# Design review: a nanobody against a polyhydroxyalkanoic acid system protein

The target was a polyhydroxyalkanoic acid system protein from Pseudobdellovibrionaceae.

Target sequence: MPKFKFDLQAPLDSATAYNKIKTLLSGENDFKKFDPKVSCNFDDPSKKCNIQGSQFKANLAIQPQDSNSSKIAIEVEVPLALSLFKGKIQEAIEKNLKRIL

Starting nanobody, numbered sequentially along the chain: QVQLQESGGGLVQAGGSLRLSCTTSGFTSGISAISWFRQAPGEEREFVGAILLSDDSTDYADSVKGRFTISRDNAKNTFYLQMNSLKTEDTAVYYCAKRELREIGGILRLFDYWGQGTQVTVSS

A model of the two together, with the target as the first chain:
């Protein structure tokens, strides 16, 4: 499966940013309503999230930058048949994460 | 609703060329691509290539890259798969599909619509 990577900057320390992302992915969300096979796995010590859906995978790693800022490294895997949609997928991820960070 | 119809399949000798057509109808909402898939007997459906409707960018499977080209007409309701330098291993039923990525309730959802398929047979 093709992979694409991008980063997002957050004006939050890494622990705060990770907890906000973990809360978003752990709570009631519409992904499970429309893809019941979506699962999220968290590695709290490393501040990593693994998201597995029926047709995609994503990995997030929240890394400190400054004392009050973080970098969220994002890697997404999609089938080749969906590779042309990567720009829209990235845009949607960035939009939704910026809302909570 | 979205409807797709393939045409242009047939029998062709190896090394030859064939052009398939896919006529689409129905709405376009969100971001859409027209994709071609193929399925040989006893095999899984295989991605061949796609064209993104927003900017005509294309992508192809390695097995057909350089031999197959996807294009569309000026009315943007007919899509073509130009198949050149055909090989016997290209023998399959070819399907066009419309893949739509829509944002509903703040979530991206993927919708697939499939045609009925057209047979391509490449003889040696």
């Amino acid at each position: 499966m093709p992979k694409f990577k991008f980063d997002l900057q957050a004006p939050l320390d890494s622990a705060t940013a990770y907890n906000k992302i973990k809360t978003l992915l752990s709570g009631e969300n519409d992904f499970k309503k429309f893809d019941p096979k979506v699962s999220c796995n968290f590695d709290d010590p490393s501040k990593k999230c693994n998201i597995q859906g029926s047709q995609f995978k994503a990995n997030l790693a929240i890394q400190p930058q400054d004392s009050n800022s973080s970098k969220i490294a994002i890697e997404v895997e999609v089938p080749l048949a969906l590779s042309l949609f990567k720009g829209k997928i990235q845009e949607a991820i960035e939009k939704n994460l910026k809302r909570i960070l | 609703q979205v409807q797709l119809q393939e045409s242009g399949g047939g029998l062709v000798q190896a090394g030859g060329s064939l052009r398939l057509s896919c006529t689409t109808s129905g709405f376009t909402s969100g971001i859409s691509a027209i994709s071609w898939f193929r399925q040989a007997p006893g095999e899984e459906r295989e991605f061949v290539g796609a064209i993104l409707l927003s900017d005509d960018s294309t992508d192809y499977a390695d097995s057909v890259k350089g031999r197959f080209t996807i294009s569309r007409d000026n009315a943007k309701n007919t899509f073509y798969l130009q198949m050149n330098s055909l090989k016997t291993e290209d023998t399959a039923v070819y399907y066009c599909a419309k893949r739509e990525l829509r944002e509903i309730g703040g979530i991206l959802r993927l919708f697939d619509y499939w045609g009925q398929g057209t047979q391509v047979t490449v003889s040696s």

Every structure and every effect on binding described here was computed, not measured.

## 1. T58V and E103D

In the nanobody, CDR2 residue T58 only grazed target L84, while E103 in CDR3 formed a salt bridge with target K95. Predicted binding was essentially unchanged, and the starting design remained the parent sequence. V58 was just as peripheral, and the shorter D103 scarcely reached K95, suggesting that the salt bridge contributed little.

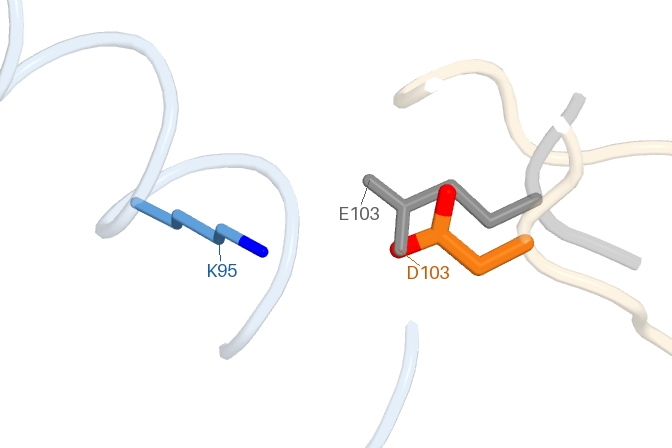
E103D beside target K95, with the old side chain in gray, the new one in orange and the target residue in blue. Throughout, dashed lines are the polar contacts of just the one model drawn; the description keeps to bonds found in a majority of the models.

## 2. I31V and D59T

I31 in CDR1 lay against target F85 and K88; D59 in CDR2 hydrogen-bonded to target S83 and touched L84. The modelled interface improved greatly, and this mutant became the parent sequence. V31 kept the same partners, while T59 gave up the hydrogen bond and contacted target L80 as well as L84. Removing a charge from beside these leucines plausibly helped, although neither mutation was tested alone.

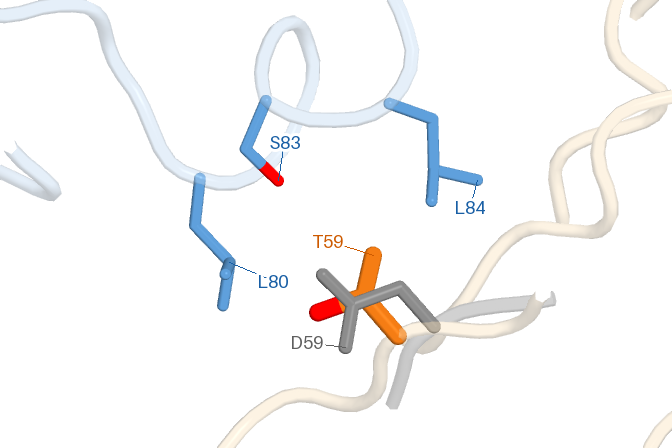
D59T with target L80, S83 and L84.

## 3. L52D and R99D

CDR2 residue L52 rested on target L84 and F85, and the nanobody's R99, in CDR3, also met F85. Predicted binding was far weaker, so the parent sequence stayed. The mutant could not be placed reliably on the target. Two carboxylates would probably be costly to bury against such a nonpolar patch.

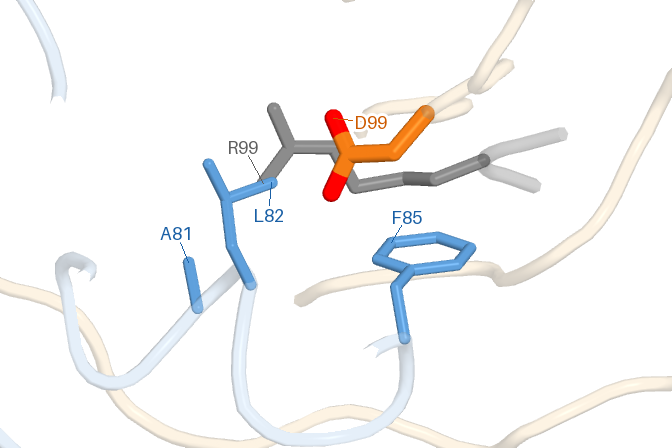
Nanobody mutation R99D with target A81, L82 and F85.

## 4. E103D

In the parent sequence, E103 formed salt bridges with both K88 and K95 of the target. Shortening it made no appreciable difference to the modelled interface, and the mutation was not kept. D103 retained the charge but only brushed the two lysines. Close ion pairing therefore seemed dispensable here, perhaps because water competes well for such charges.

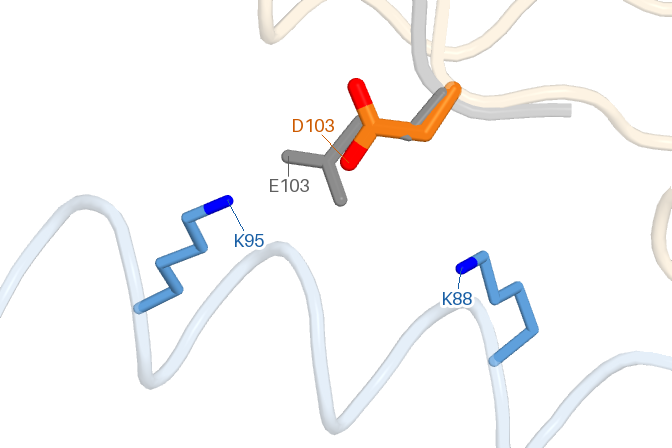
E103D with target K88 and K95.

## 5. A33F and R99W

Nanobody residues A33, in CDR1, and R99 both contacted target F85. With aromatic rings at both positions, the modelled interface deteriorated sharply, and the mutant was discarded. No dependable binding arrangement emerged. Two large rings may have overcrowded the space around F85, though either could have been responsible.

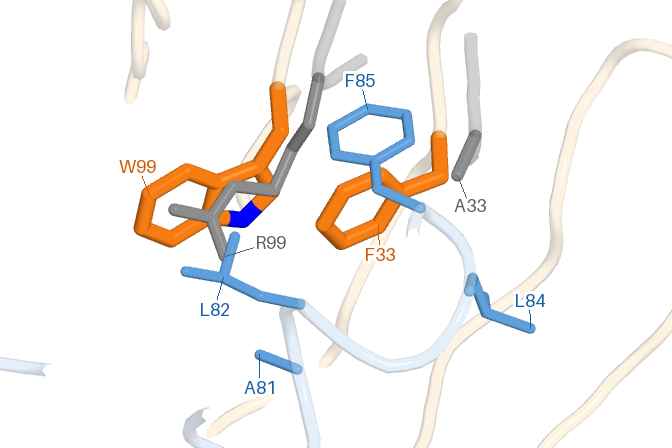
A33F and R99W with target A81, L82, L84 and F85.

## 6. S32Y and I107L

S32 in CDR1 made only glancing contact with target F85, and I107 in CDR3 sat against target D30 and K33. Predicted binding held about level, leaving the parent sequence in place. Y32 still hardly reached F85, while L107 kept D30 and exchanged K33 for target F34. The mutant apparently rearranged contacts without adding useful packing.

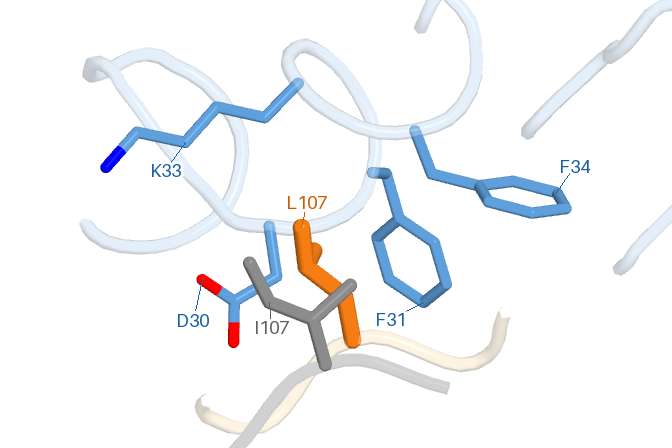
I107L with target D30, F31, K33 and F34.

## 7. A33Q

The nanobody's small A33 touched target F85. Glutamine gave stronger predicted binding and was carried forward. Q33 kept the F85 contact and added a hydrogen bond to the backbone of target A81, while nanobody L110 also came against F85. A longer, flexible side chain probably filled this space better, though the contacts did not establish whether the hydrogen bond itself mattered.

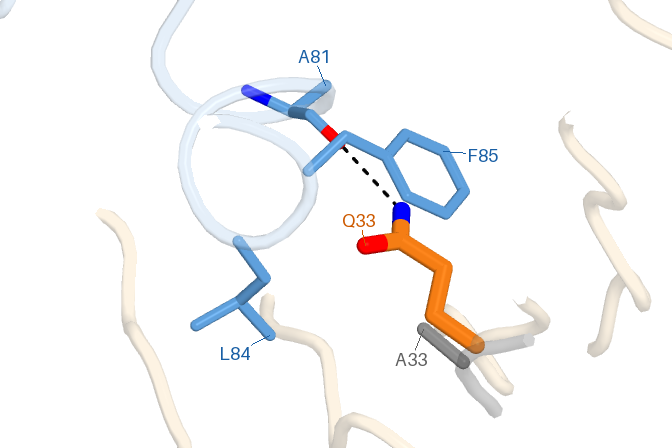
A33Q with target A81, L84 and F85.

## 8. S32D and I107L

Nanobody S32 skimmed target F85, and I107 now leaned on target D30. The modelled interface deteriorated, and both mutations were dropped. D32 had no consistent partner, L107 met target D30, F31 and F34, and nanobody L110 lost F85. Because I107L had been tolerated alongside S32Y, the new charge at 32 was the likelier cause, although the parent sequence had since changed.

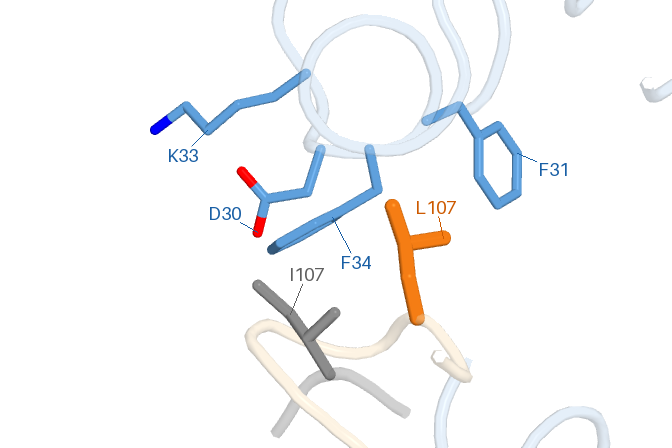
I107L shown among target D30, F31, K33 and F34.

## 9. L52D and L110G

Nanobody L52 covered target L84 and F85, while L110 in CDR3 touched target L82 and F85. Replacing both made predicted binding much weaker, and the mutant was set aside. Its position on the target was too uncertain to assign contacts. The likely problem was the loss of two hydrophobic side chains around F85, with glycine perhaps also loosening CDR3.

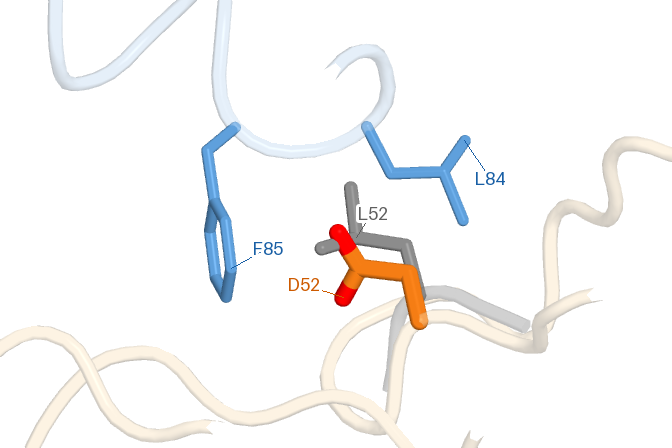
L52D with target L84 and F85.

## 10. L52T and E103H

These mutations replaced the leucine lying on target L84 and F85 and the glutamate paired with target K95. A severe deterioration of the modelled interface followed, so neither was retained. No reliable complex was obtained. Since weakening the salt bridge had been tolerated before, suspicion fell on the smaller, more polar T52, but histidine at 103 could not be cleared.

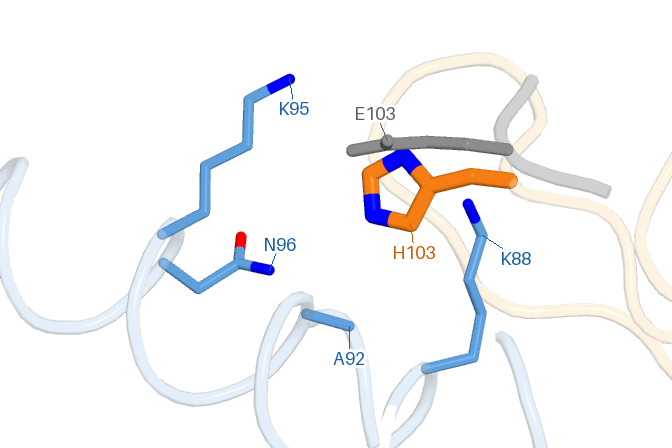
E103H with target K88, A92, K95 and N96.

## 11. S32I and L101W

Nanobody S32 sat at the fringe of target F85, whereas L101 in CDR3 packed against F85 and K88. The mutant's predicted binding was far weaker than that of the parent sequence, which was kept. I32 found no stable contact, and W101 touched target F34 and F85. Nanobody I107, L108 and L110 lost their contacts with target D30, A92 and F85, respectively. This pattern suggested that the bulky tryptophan had displaced CDR3, although S32I may have contributed.

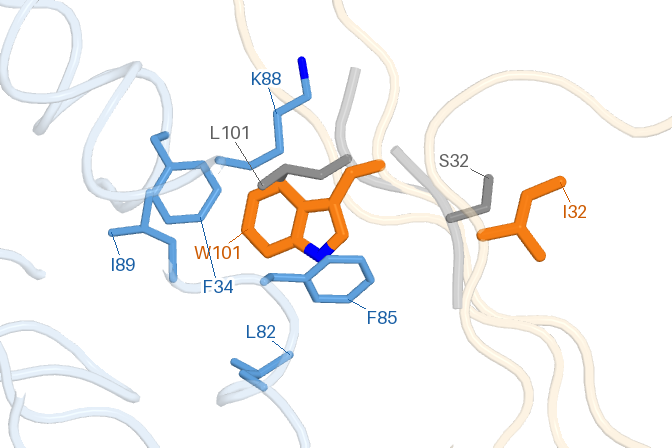
L101W and S32I with target F34, L82, F85, K88 and I89.

## 12. T59Y

Nanobody T59 was nestled against target L80 and L84. This single mutation made the modelled interface deteriorate drastically and was rejected. The prediction offered no trustworthy placement for the nanobody. A site that accommodated a compact threonine probably lacked room for a tyrosine ring.

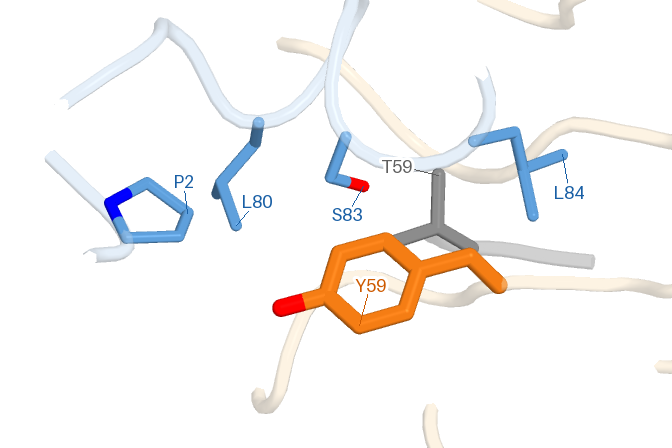
T59Y with target P2, L80, S83 and L84.

## 13. L52W and L101M

Both nanobody leucines touched target F85, with L52 also on L84 and L101 also on K88. Predicted binding became much weaker, and the leucines stayed. The resulting complex was too uncertain for its contacts to explain why. Both replacements were hydrophobic, so shape probably mattered, and tryptophan was the more drastic change.

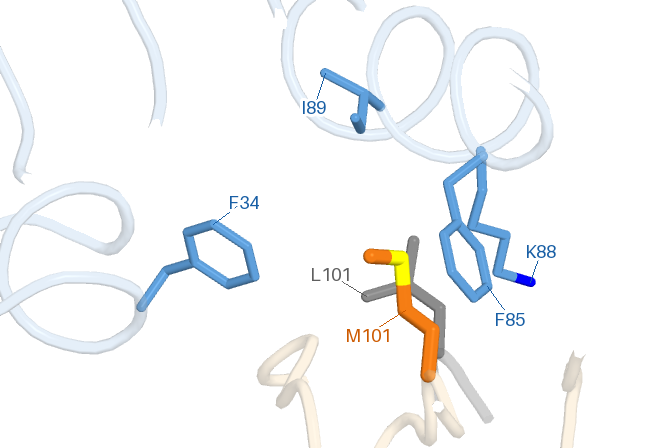
L101M with target F34, F85, K88 and I89.

## 14. R99L and G106R

In CDR3, the nanobody's R99 lay on target F85, and G106 lightly brushed target D30 and N96. The modelled interface improved, making this mutant the new parent sequence. L99 kept the F85 contact. R106 formed a backbone hydrogen bond to target N96 and packed against the target's own R99, despite their like charges. Nanobody F37 gained target A81 and E103 gained packing on target K88, while L110 lost F85. Leucine may have suited the nonpolar surroundings better than arginine, and R106 may have usefully extended the interface, but their effects were not separated.

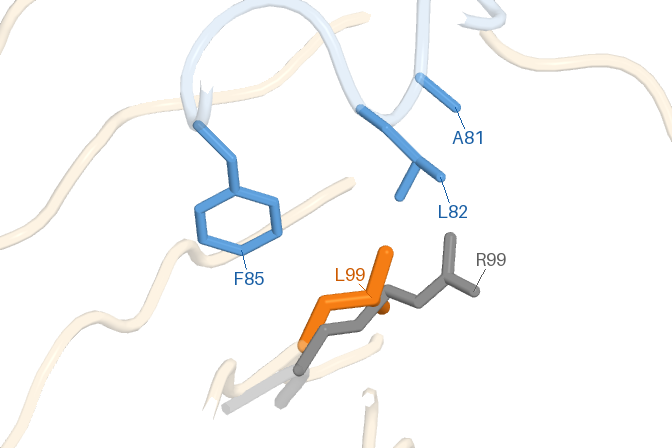
Nanobody mutation R99L with target A81, L82 and F85.

## 15. Q33E

Nanobody Q33 hydrogen-bonded to the backbone of target A81 and touched F85. Predicted binding was about the same with glutamate, so glutamine remained. E33 lost the hydrogen bond but preserved the packing, which suggested that size and shape mattered more at this position than the bond did.

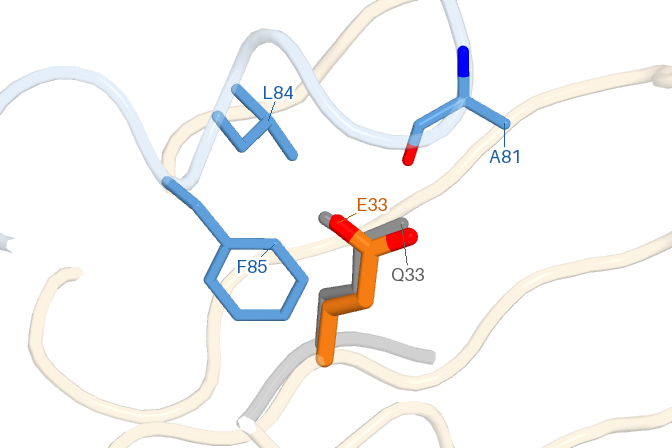
Q33E with target A81, L84 and F85.

## 16. Q33Y and I107W

In the parent sequence, Q33 engaged target A81 and F85, and I107 contacted target D30, F31 and F34. The modelled interface deteriorated greatly, and the pair was not adopted. Y33 lay on target L84 and F85, W107 added target N96, and nanobody R106 formed a salt bridge with D30. Nanobody L99 gained target A81 as framework F47 shifted from A81 to L84, but L52 lost both L84 and F85. Tyrosine may have pushed L52 off its patch, a loss the added contacts apparently could not offset, though W107 may have shared the blame.

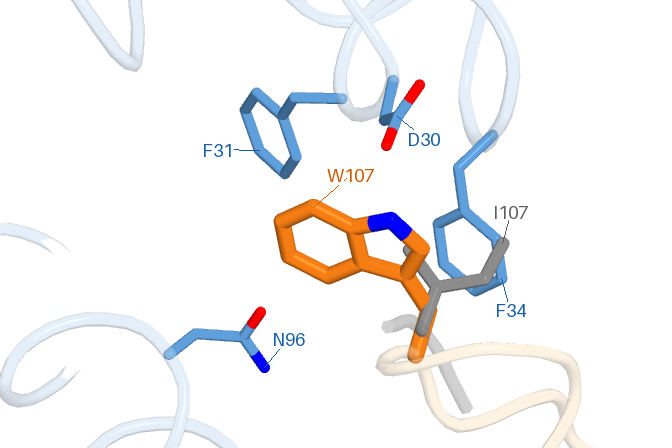
I107W with target D30, F31, F34 and N96.

## 17. T58L

Nanobody T58 made marginal contact with target L84. Leucine left predicted binding practically unaltered and was not carried forward. L58 likewise only grazed L84, so this position probably lay too far toward the rim for extra hydrophobic surface to help.

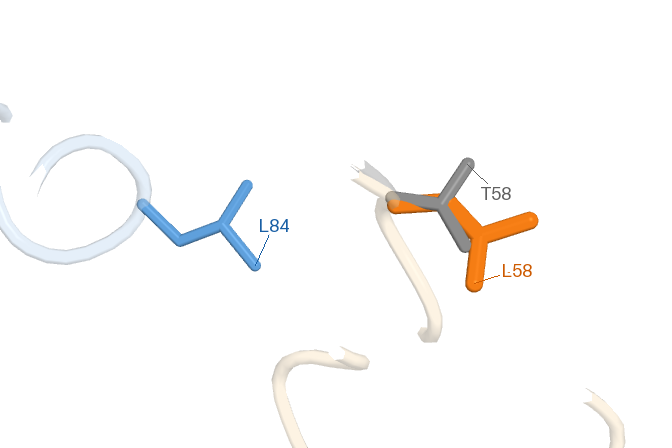
T58L with target L84.

## The final design and what the predictions favored

The best design carried I31V, A33Q, D59T, R99L and G106R. Its interface was modelled with confidence, and its predicted binding was far stronger than that of the starting nanobody.

Final sequence: QVQLQESGGGLVQAGGSLRLSCTTSGFTSGVSQISWFRQAPGEEREFVGAILLSDDSTTYADSVKGRFTISRDNAKNTFYLQMNSLKTEDTAVYYCAKLELREIGRILRLFDYWGQGTQVTVSS

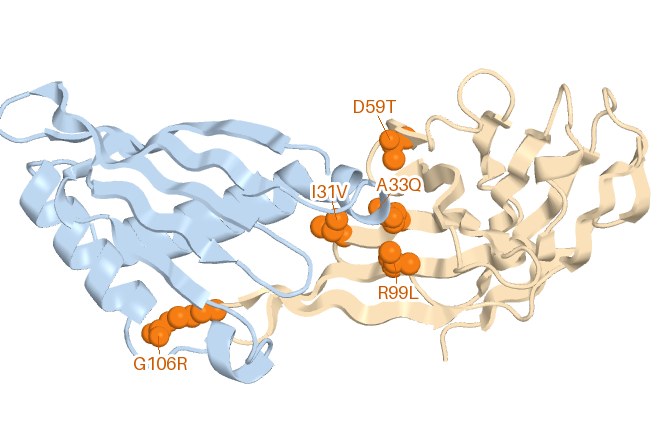
The whole final complex, with the target in pale blue, the nanobody in pale orange and side chains that differ from the start as orange spheres.

The predictions favored a closely fitted, mostly nonpolar surface around the target's helical stretch from L80 to F85. Nanobody V31, Q33, L52, L99 and L101 surrounded target F85, while L52 and T59 covered L84. Framework F37 and F47 met target A81, with F47 also on L80, and L110 met target L82. The best combination had leucines at nanobody positions 52, 99, 101 and 110, compact uncharged residues at 31 and 59, and a medium-length, flexible side chain at 33, where glutamate served about as well as glutamine.

CDR3 extended the interface through I107 on target D30, F31 and F34, L108 on target K88, I89 and A92, R109 on target F34, and R106 on target N96 and R99. Nanobody E103 paired with target K88 and K95, although aspartate was tolerated in its place, and position 58 appeared permissive.

The predictions argued against tyrosine at nanobody position 59 and, on the evidence of double mutants only, against replacing L52, placing aspartate at 32, or putting large aromatic rings at 33, 99 or 101. Around the target's hydrophobic patch, they favored moderately sized side chains that left their neighbors' packing intact.